# Antibody variants against the RRM domain of mouse RBM15

The target is the RNA recognition motif (RRM) of mouse RNA-binding protein 15. The site consists mostly of loops from near both ends of the domain, plus the edge of a helix.

Target sequence: KTLKISELGSQLSDEAVEDGLFHEFKRFGDVSVKISHLSGSGSGDERVAFVNFRRPEDARAAKHARGRLVLYDRPLKIEAVYV

Starting antibody Fv: VH: QVQLQQSGPRLVRPSQTLSLTCAISGDSITSTDVSWSWIRQSPSRGLEWLGNTYYDEEWYNDYAVSVKSRITVNPDTSRNQFTLQLNSVTPEDTALYYCARKIYEAKEKDKQYFDYWGQGTLVTVSS VL: QSALTQPASVSGSPGQSITISCTGTSSLIGDVYLLNWYQQHPDKAPKVLLYEVSYRPSGVSSRFSGSKSGNTASLTISGLQAEDQADYHCSSPTPGQSTVFGGGTKLTVL

Modelled complex:
Amino acid sequence: KTLKISELGSQLSDEAVEDGLFHEFKRFGDVSVKISHLSGSGSGDERVAFVNFRRPEDARAAKHARGRLVLYDRPLKIEAVYV
Amino acid sequence: QVQLQQSGPRLVRPSQTLSLTCAISGDSITSTDVSWSWIRQSPSRGLEWLGNTYYDEEWYNDYAVSVKSRITVNPDTSRNQFTLQLNSVTPEDTALYYCARKIYEAKEKDKQYFDYWGQGTLVTVSS
Amino acid sequence: QSALTQPASVSGSPGQSITISCTGTSSLIGDVYLLNWYQQHPDKAPKVLLYEVSYRPSGVSSRFSGSKSGNTASLTISGLQAEDQADYHCSSPTPGQSTVFGGGTKLTVL
């Protein structure tokens, strides 16, 4: 199960985004984080992250906690994607 | 135009609860893209962020690890204010306490800083 | 826990340039552009001086500039003036949702 995180801004490196999201989501279970650059522009507001959970129930728990999840003190914009 | 006005007692005995209030004018406590914090300052520790409250469809809090077991920050929408409660105080809690608004840039989502601060309240914890 | 480390004090003479450092980790400084600087005059609340390492809010003199290299951010004050005598604090959000402040630097104008 995968969550899509958007509105990442431009002031965080891909590494900082990956590490920050891993830190934030690891409390729900086994996760991996991948960054995707939309349109190829390289702009921060052109990036999305995918948080992939090993177990679907952990992804659901994380989505229900969405307003309490932040990246460097900013609330995350989270949506579920089917895969 | 935004103003934060603090109130509360300046002397608290050890083991009691420190309570402070921050009244907001020129903005609403439920405004989007802001959060409402308590920060204290002492000669030995400098500036120390304690915790916040903020509204995003629901009310949320974040608290510093150092005080998490003792702190509560509560909004009061009817009075447009928020409070700090710090339980079980010791002389180590003696400090100048500030409330502050943290603004987040809505367009870019990168900018974030404390743009308005209360006047400060020196709280002494002593018997 | 991961702290932002500042020198306790710095001094300079009017007209000189001085630099105040703030050293942290890659998660606080090296990999992000979220570090802020605050100026605090005696008996006053802090006031934001720079945000996102180097940007000035409206009303802040161009004598104040910021940069970073590796895990160290720097605030530079050019053309030092008597009113610059104050405490200076760096600050950043952390991956764990908290805000951290540096220990502060007292600037003395000689």
């Amino acid at each position: 199960k995968t969550l899509k995180i958007s509105e990442l801004g431009s002031q965080l490196s891909d590494e900082a985004v990956e590490d920050g999201l891993f830190h934030e989501f690891k409390r729900f279970g086994d996760v991996s984080v991948k960054i995707s650059h939309l349109s190829g522009s390289g702009s921060g507001d052109e990036r999305v992250a995918f948080v992939n959970f090993r177990r679907p129930e952990d992804a659901r728990a994380a989505k229900h906690a969405r307003g309490r999840l932040v990246l460097y003190d900013r609330p995350l914009k989270i949506e579920a994607v089917y895969v | 135009q935004v103003q934060l006005q603090q109130s509360g007692p300046r002397l608290v005995r050890p083991s009691q609860t420190l309570s402070l209030t921050c009244a907001i004018s020129g903005d609403s406590i439920t405004s989007t893209d802001v959060s409402w914090s308590w920060i204290r300052q002492s000669p030995s520790r400098g500036l120390e962020w304690l915790g916040n409250t903020y509204y995003d469809e629901e009310w949320y809090n974040d608290y510093a690890v150092s005080v998490k077991s003792r702190i509560t920050v509560n909004p009061d929408t009817s009075r447009n204010q928020f409070t700090l409660q710090l339980n079980s105080v010791t002389p180590e809690d003696t400090a100048l306490y500030y409330c502050a608004r943290k603004i987040y840039e809505a367009k870019e989502k990168d900018k974030q800083y404390f743009d308005y601060w209360g006047q400060g309240t020196l709280v002494t914890v002593s018997s | 826990q991961s702290a932002l480390t500042q020198p306790a004090s710095v001094s300079g003479s009017p007209g000189q340039s001085i630099t105040i450092s703030c050293t942290g980790t890659s998660s606080l400084i090296g990999d992000v552009y979220l570090l802020n600087w605050y100026q605090q005059h005696p008996d006053k609340a802090p006031k934001v001086l720079l945000y996102e390492v180097s940007y000035r809010p409206s009303g802040v003199s161009s004598r104040f500039s910021g940069s970073k290299s590796g895990n160290t951010a720097s605030l530079t004050i050019s053309g030092l003036q008597a009113e610059d005598q104050a405490d200076y604090h760096c600050s950043s959000p952390t991956p764990g949702q908290s805000t951290v402040f540096g220990g502060g630097t007292k600037l003395t104008v000689l």

H: and L: mark the antibody's heavy and light chains, and unprefixed residues belong to the target. Numbering is sequential along each chain. All structures and binding effects here are computed estimates that only experiments could confirm.

In the starting model, CDR-L1 and CDR-L3 gather around Tyr72, while CDR-H3 reaches Gln11, Asp73 and Arg74.

## Round 1: L:Val32 and L:Pro93

Mutating L:valine 32 to proline and L:proline 93 to leucine is predicted to be severely damaging. Both original residues rest against Tyr72, and L:Val32 also meets Leu12. The variant cannot be placed reliably on the target. Adding one proline and removing another may reshape both loops, but their effects cannot be separated.

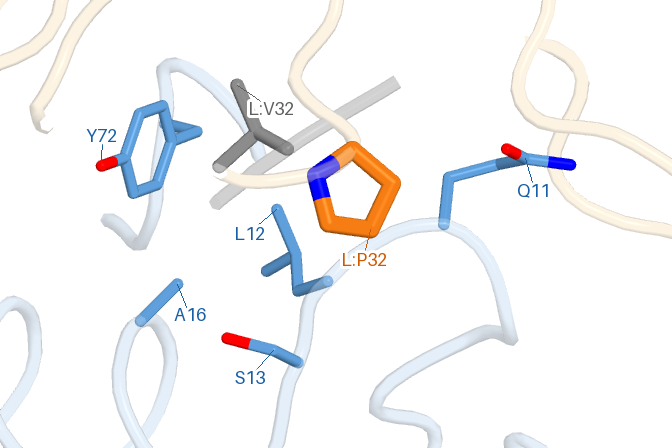
L:valine 32 to proline, overlaid on the earlier pose near Leu12 and Tyr72, with the old side chain gray, the new one orange and target residues blue. In every panel, a dashed line is a polar contact in that particular model; a bond that most other predictions lack is treated as absent in the text.

## Round 2: H:Asp110 and L:Pro93

With H:aspartate 110 to glycine and L:proline 93 to valine, the design scores far below the start. The aspartate lies against Gln11 and the proline against Tyr72. The variant has no dependable binding geometry, so contacts cannot show which mutation is responsible.

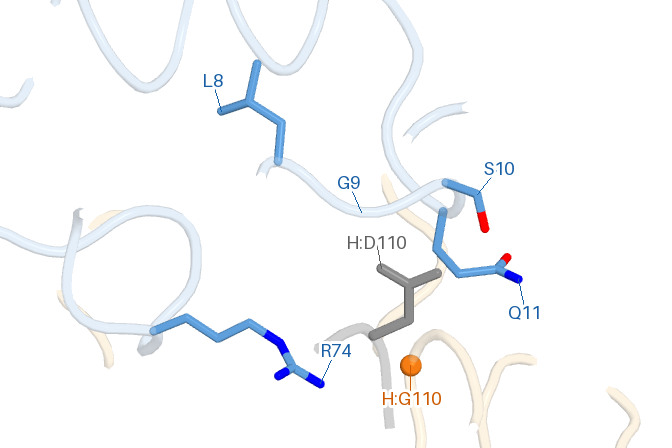
H:aspartate 110 to glycine, overlaid on the earlier pose near Gln11 and Arg74.

## Round 3: H:Asp110

H:aspartate 110 to glutamate leaves predicted binding essentially unchanged. The longer acid keeps the Gln11 contact, reaches Arg74 and hydrogen-bonds to the backbone and side chain of Ser10. The cost of ordering a more flexible side chain may offset these additions. The start remains the current lead.

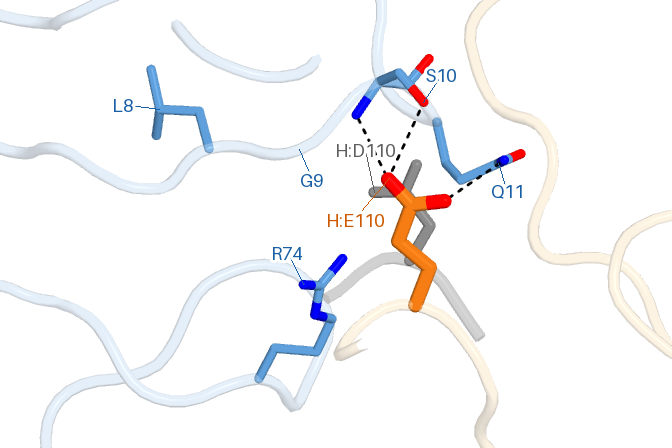
H:aspartate 110 to glutamate beside Ser10, Gln11 and Arg74.

## Round 4: L:Gln97

L:glutamine 97 to threonine improves predicted binding, giving a new current lead. Glutamine has no lasting target contact, whereas threonine sits against Val70. Backbone-to-backbone hydrogen bonds also appear between L:Pro95 and Tyr72 and between L:Gly96 and Asp73. The short, branched side chain plausibly helps CDR-L3 settle alongside the target loop.

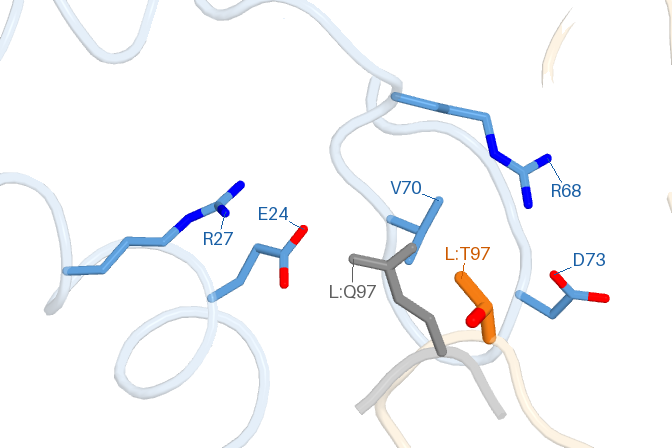
L:glutamine 97 to threonine near Arg68, Val70 and Asp73.

## Round 5: L:Pro93

On its own, L:proline 93 to valine ranks far worse than the current lead. Proline touches Tyr72, and the valine variant yields no trustworthy pose. Since valine is also small and nonpolar, the ring's shape or backbone constraint probably matters. This mutation could suffice to explain round 2.

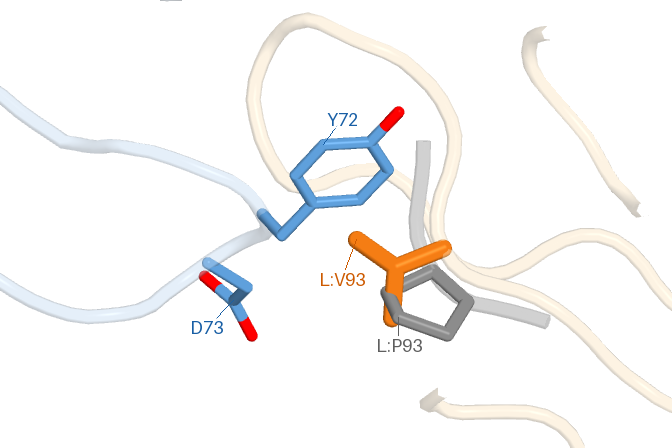
L:proline 93 to valine, overlaid on the earlier pose near Tyr72 and Asp73.

## Round 6: L:Pro95

L:proline 95 to leucine is predicted to be very harmful. Proline lies against Tyr72 while their backbones share a hydrogen bond; with leucine, the antibody's placement becomes uncertain. A larger side chain on a freer backbone may disrupt that close fit.

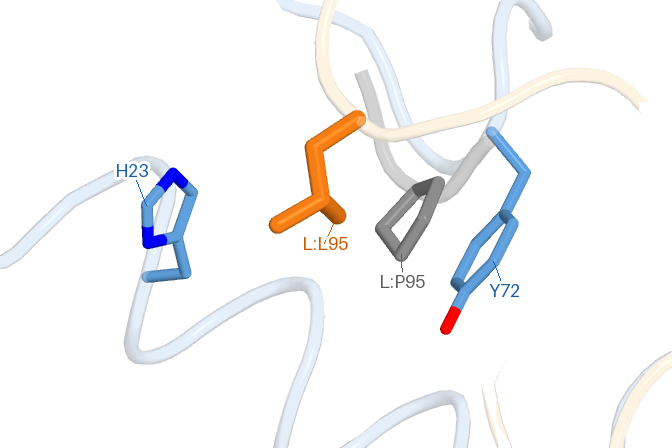
L:proline 95 to leucine near His23 and Tyr72.

## Round 7: H:Lys109 and L:Tyr33

Together, H:lysine 109 to tyrosine and L:tyrosine 33 to asparagine are predicted to be advantageous, and both enter the current lead. In the preceding lead, lysine has no persistent partner. The new tyrosine nestles among Glu7, Leu8, Leu12, Leu71 and Arg74, a partly nonpolar patch suited to an aromatic ring. Nearby, the backbones of H:Ala106 and H:Glu108 gain hydrogen bonds to Arg74.

L:Asn33 preserves the packing and backbone bond with Gln11 and adds a side-chain hydrogen bond to it. Either mutation, or both, could account for the gain.

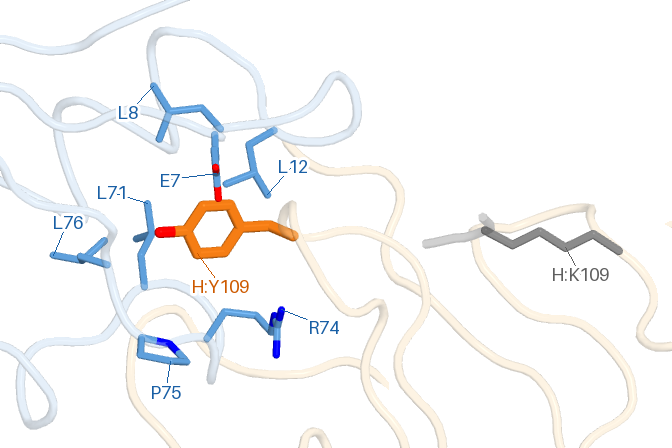
H:lysine 109 to tyrosine near Leu8, Leu12, Leu71 and Arg74, with the old binder overlaid on the new pose.

## Round 8: H:Asp110 and H:Gln112

Pairing H:aspartate 110 to asparagine with H:glutamine 112 to lysine sharply reduces predicted binding. Asparagine still touches Gln11, but lysine bonds to the backbone of Asp73, whereas glutamine bonds to that of Tyr72. Although H:Tyr109 gains contacts, H:Tyr104 loses its Asp73 hydrogen bond and Arg74 packing, and H:Ala106 releases Arg74. The shift toward positive charge may suit this arginine's surroundings poorly, though neither mutation is isolated.

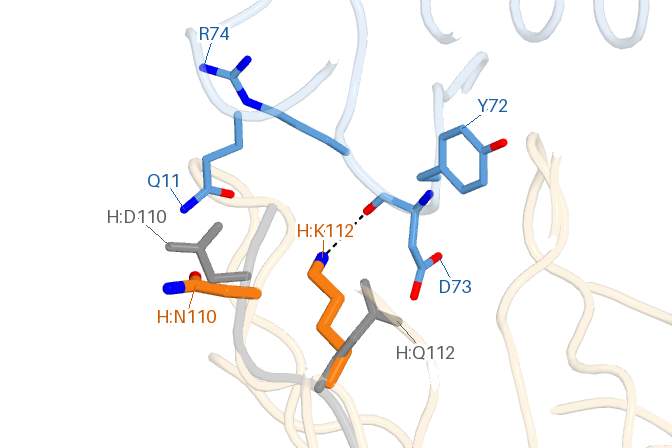
H:glutamine 112 to lysine and H:aspartate 110 to asparagine near Gln11, Tyr72, Asp73 and Arg74, with the old binder overlaid on the new pose.

## Round 9: H:Glu108

H:glutamate 108 to glycine scores above the current lead and is carried forward. Contact with Gly9 disappears, but the backbone bond to Arg74 survives. H:Lys107 now meets Glu7, H:Tyr109 reaches Tyr72, and H:Asp110 hydrogen-bonds to Gln11 as the L:Asn33 side chain lets go. Glycine may let the loop bend closer, and removing an acid near Glu7 may ease repulsion.

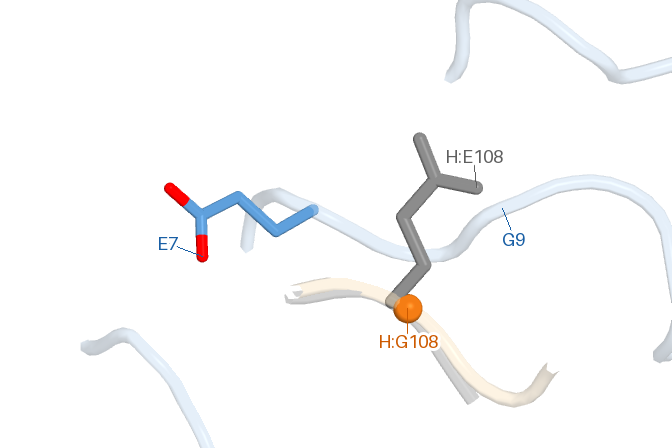
H:glutamate 108 to glycine beside Glu7 and Gly9.

## Round 10: H:Gln112

Changing H:glutamine 112 to valine is predicted to be highly damaging. Valine's side chain cannot hydrogen-bond to the Tyr72 backbone and only grazes Asp73. H:Tyr104 suffers the same losses as in round 8, and H:Glu105 loses its backbone bond to Arg74. Glutamine therefore seems to help position the surrounding loop.

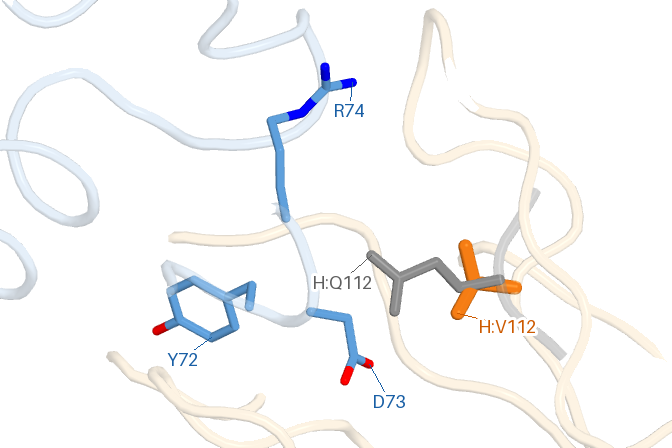
H:glutamine 112 to valine near Tyr72, Asp73 and Arg74.

## Round 11: H:Tyr109

H:tyrosine 109 to tryptophan ranks worse than the current lead. Tryptophan stays against Leu8 and Arg74, adding Pro75 and a hydrogen bond to the Leu8 backbone, but gives up Leu12 and Tyr72. H:Lys107 also leaves Glu7. The smaller ring appears to fit better between the target loops.

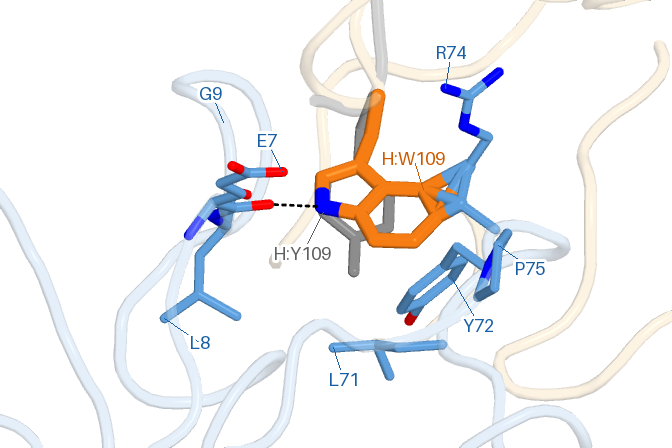
H:tyrosine 109 to tryptophan near Leu8, Tyr72, Arg74 and Pro75.

## Round 12: L:Val32

With L:valine 32 to threonine, predicted binding is reduced. Both residues contact Leu12 and Tyr72, but threonine replaces a methyl with a hydroxyl, which is probably costly to bury there. Elsewhere, H:Tyr109 loses Tyr72 and the contacts around Gln11 rearrange.

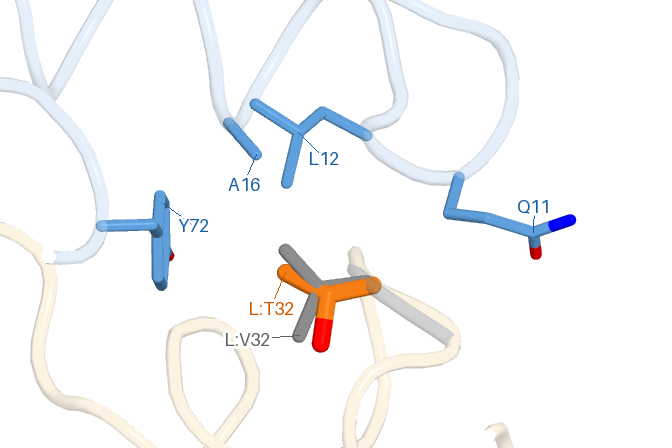
L:valine 32 to threonine near Leu12, Ala16 and Tyr72.

## Round 13: H:Asp56

H:aspartate 56 to serine is predicted to be tolerated, ranking about level with the current lead, which stays. The CDR-H2 salt bridge to Arg68 disappears, and serine finds no stable partner. The bridge may contribute little beyond the cost of drawing its charges out of water.

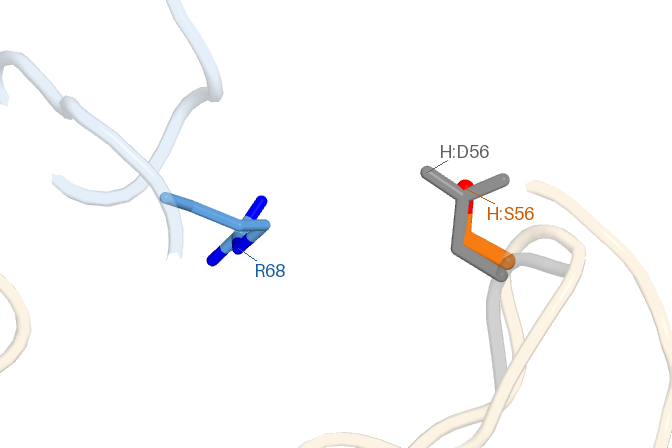
H:aspartate 56 to serine beside Arg68.

## Round 14: H:Asp56

Mutating H:aspartate 56 to glutamate leaves predicted binding about the same, and aspartate is retained. Glutamate preserves the Arg68 salt bridge despite its extra length. Together with the serine result, this suggests a permissive position.

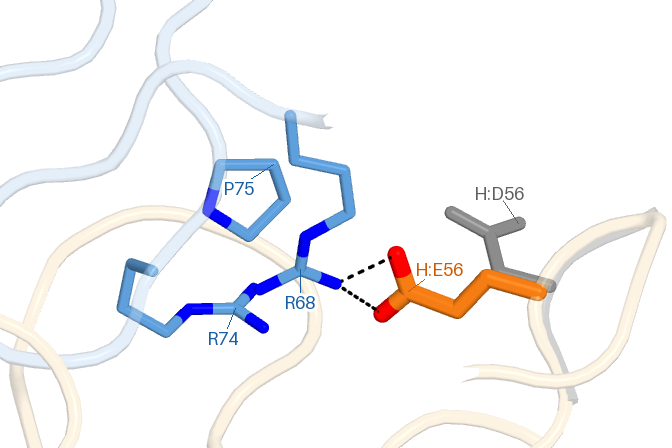
H:aspartate 56 to glutamate near Arg68, Arg74 and Pro75.

## Round 15: L:Pro95

L:proline 95 to valine scores below the current lead. Valine keeps both the packing and the backbone bond with Tyr72, while contacts around Gln11 reshuffle, so contacts offer no clear explanation. Both valine and leucine lack proline's backbone constraint, and the more compact valine may disturb the loop less.

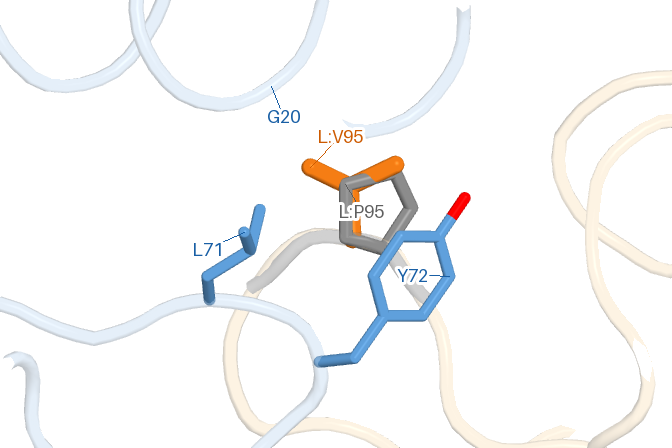
L:proline 95 to valine near Gly20, Leu71 and Tyr72.

## The resulting design

The round 9 design is the best overall, ranking far better than the start with a confidently predicted interface. It carries L:glutamine 97 to threonine, H:lysine 109 to tyrosine, L:tyrosine 33 to asparagine and H:glutamate 108 to glycine.

Final sequence: VH: QVQLQQSGPRLVRPSQTLSLTCAISGDSITSTDVSWSWIRQSPSRGLEWLGNTYYDEEWYNDYAVSVKSRITVNPDTSRNQFTLQLNSVTPEDTALYYCARKIYEAKGYDKQYFDYWGQGTLVTVSS VL: QSALTQPASVSGSPGQSITISCTGTSSLIGDVNLLNWYQQHPDKAPKVLLYEVSYRPSGVSSRFSGSKSGNTASLTISGLQAEDQADYHCSSPTPGTSTVFGGGTKLTVL

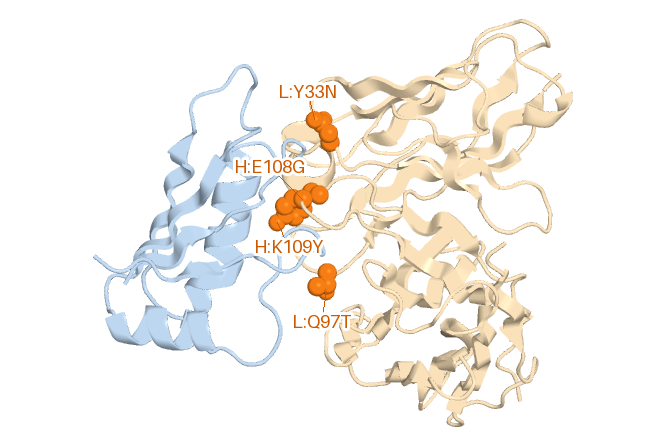
The final complex, with the target pale blue, the binder pale orange and side chains that differ from the start as orange spheres.

## What this target wants

The predictions favor a compact, nonpolar surround for Tyr72, with valine at L:32 and prolines at L:93 and L:95. Threonine at L:97 extends this surface to Val70.

In CDR-H3, they favor glutamine at H:112 for the Tyr72 backbone, glycine at H:108, and tyrosine over tryptophan at H:109 to span Leu8, Leu12, Tyr72 and Arg74. H:Lys102 and H:Tyr104 engage Asp73 in the model but remain untested, and L:Asn33 is never assessed alone. H:56 accepts serine or either acid, and H:110 accepts glutamate in the starting design.

The predictions argue against replacing either of these CDR-L3 prolines, placing a hydroxyl at L:32 or giving up H:Gln112. Extra hydrogen bonds alone do not ensure better predicted binding, and loop shape and fit appear to matter more.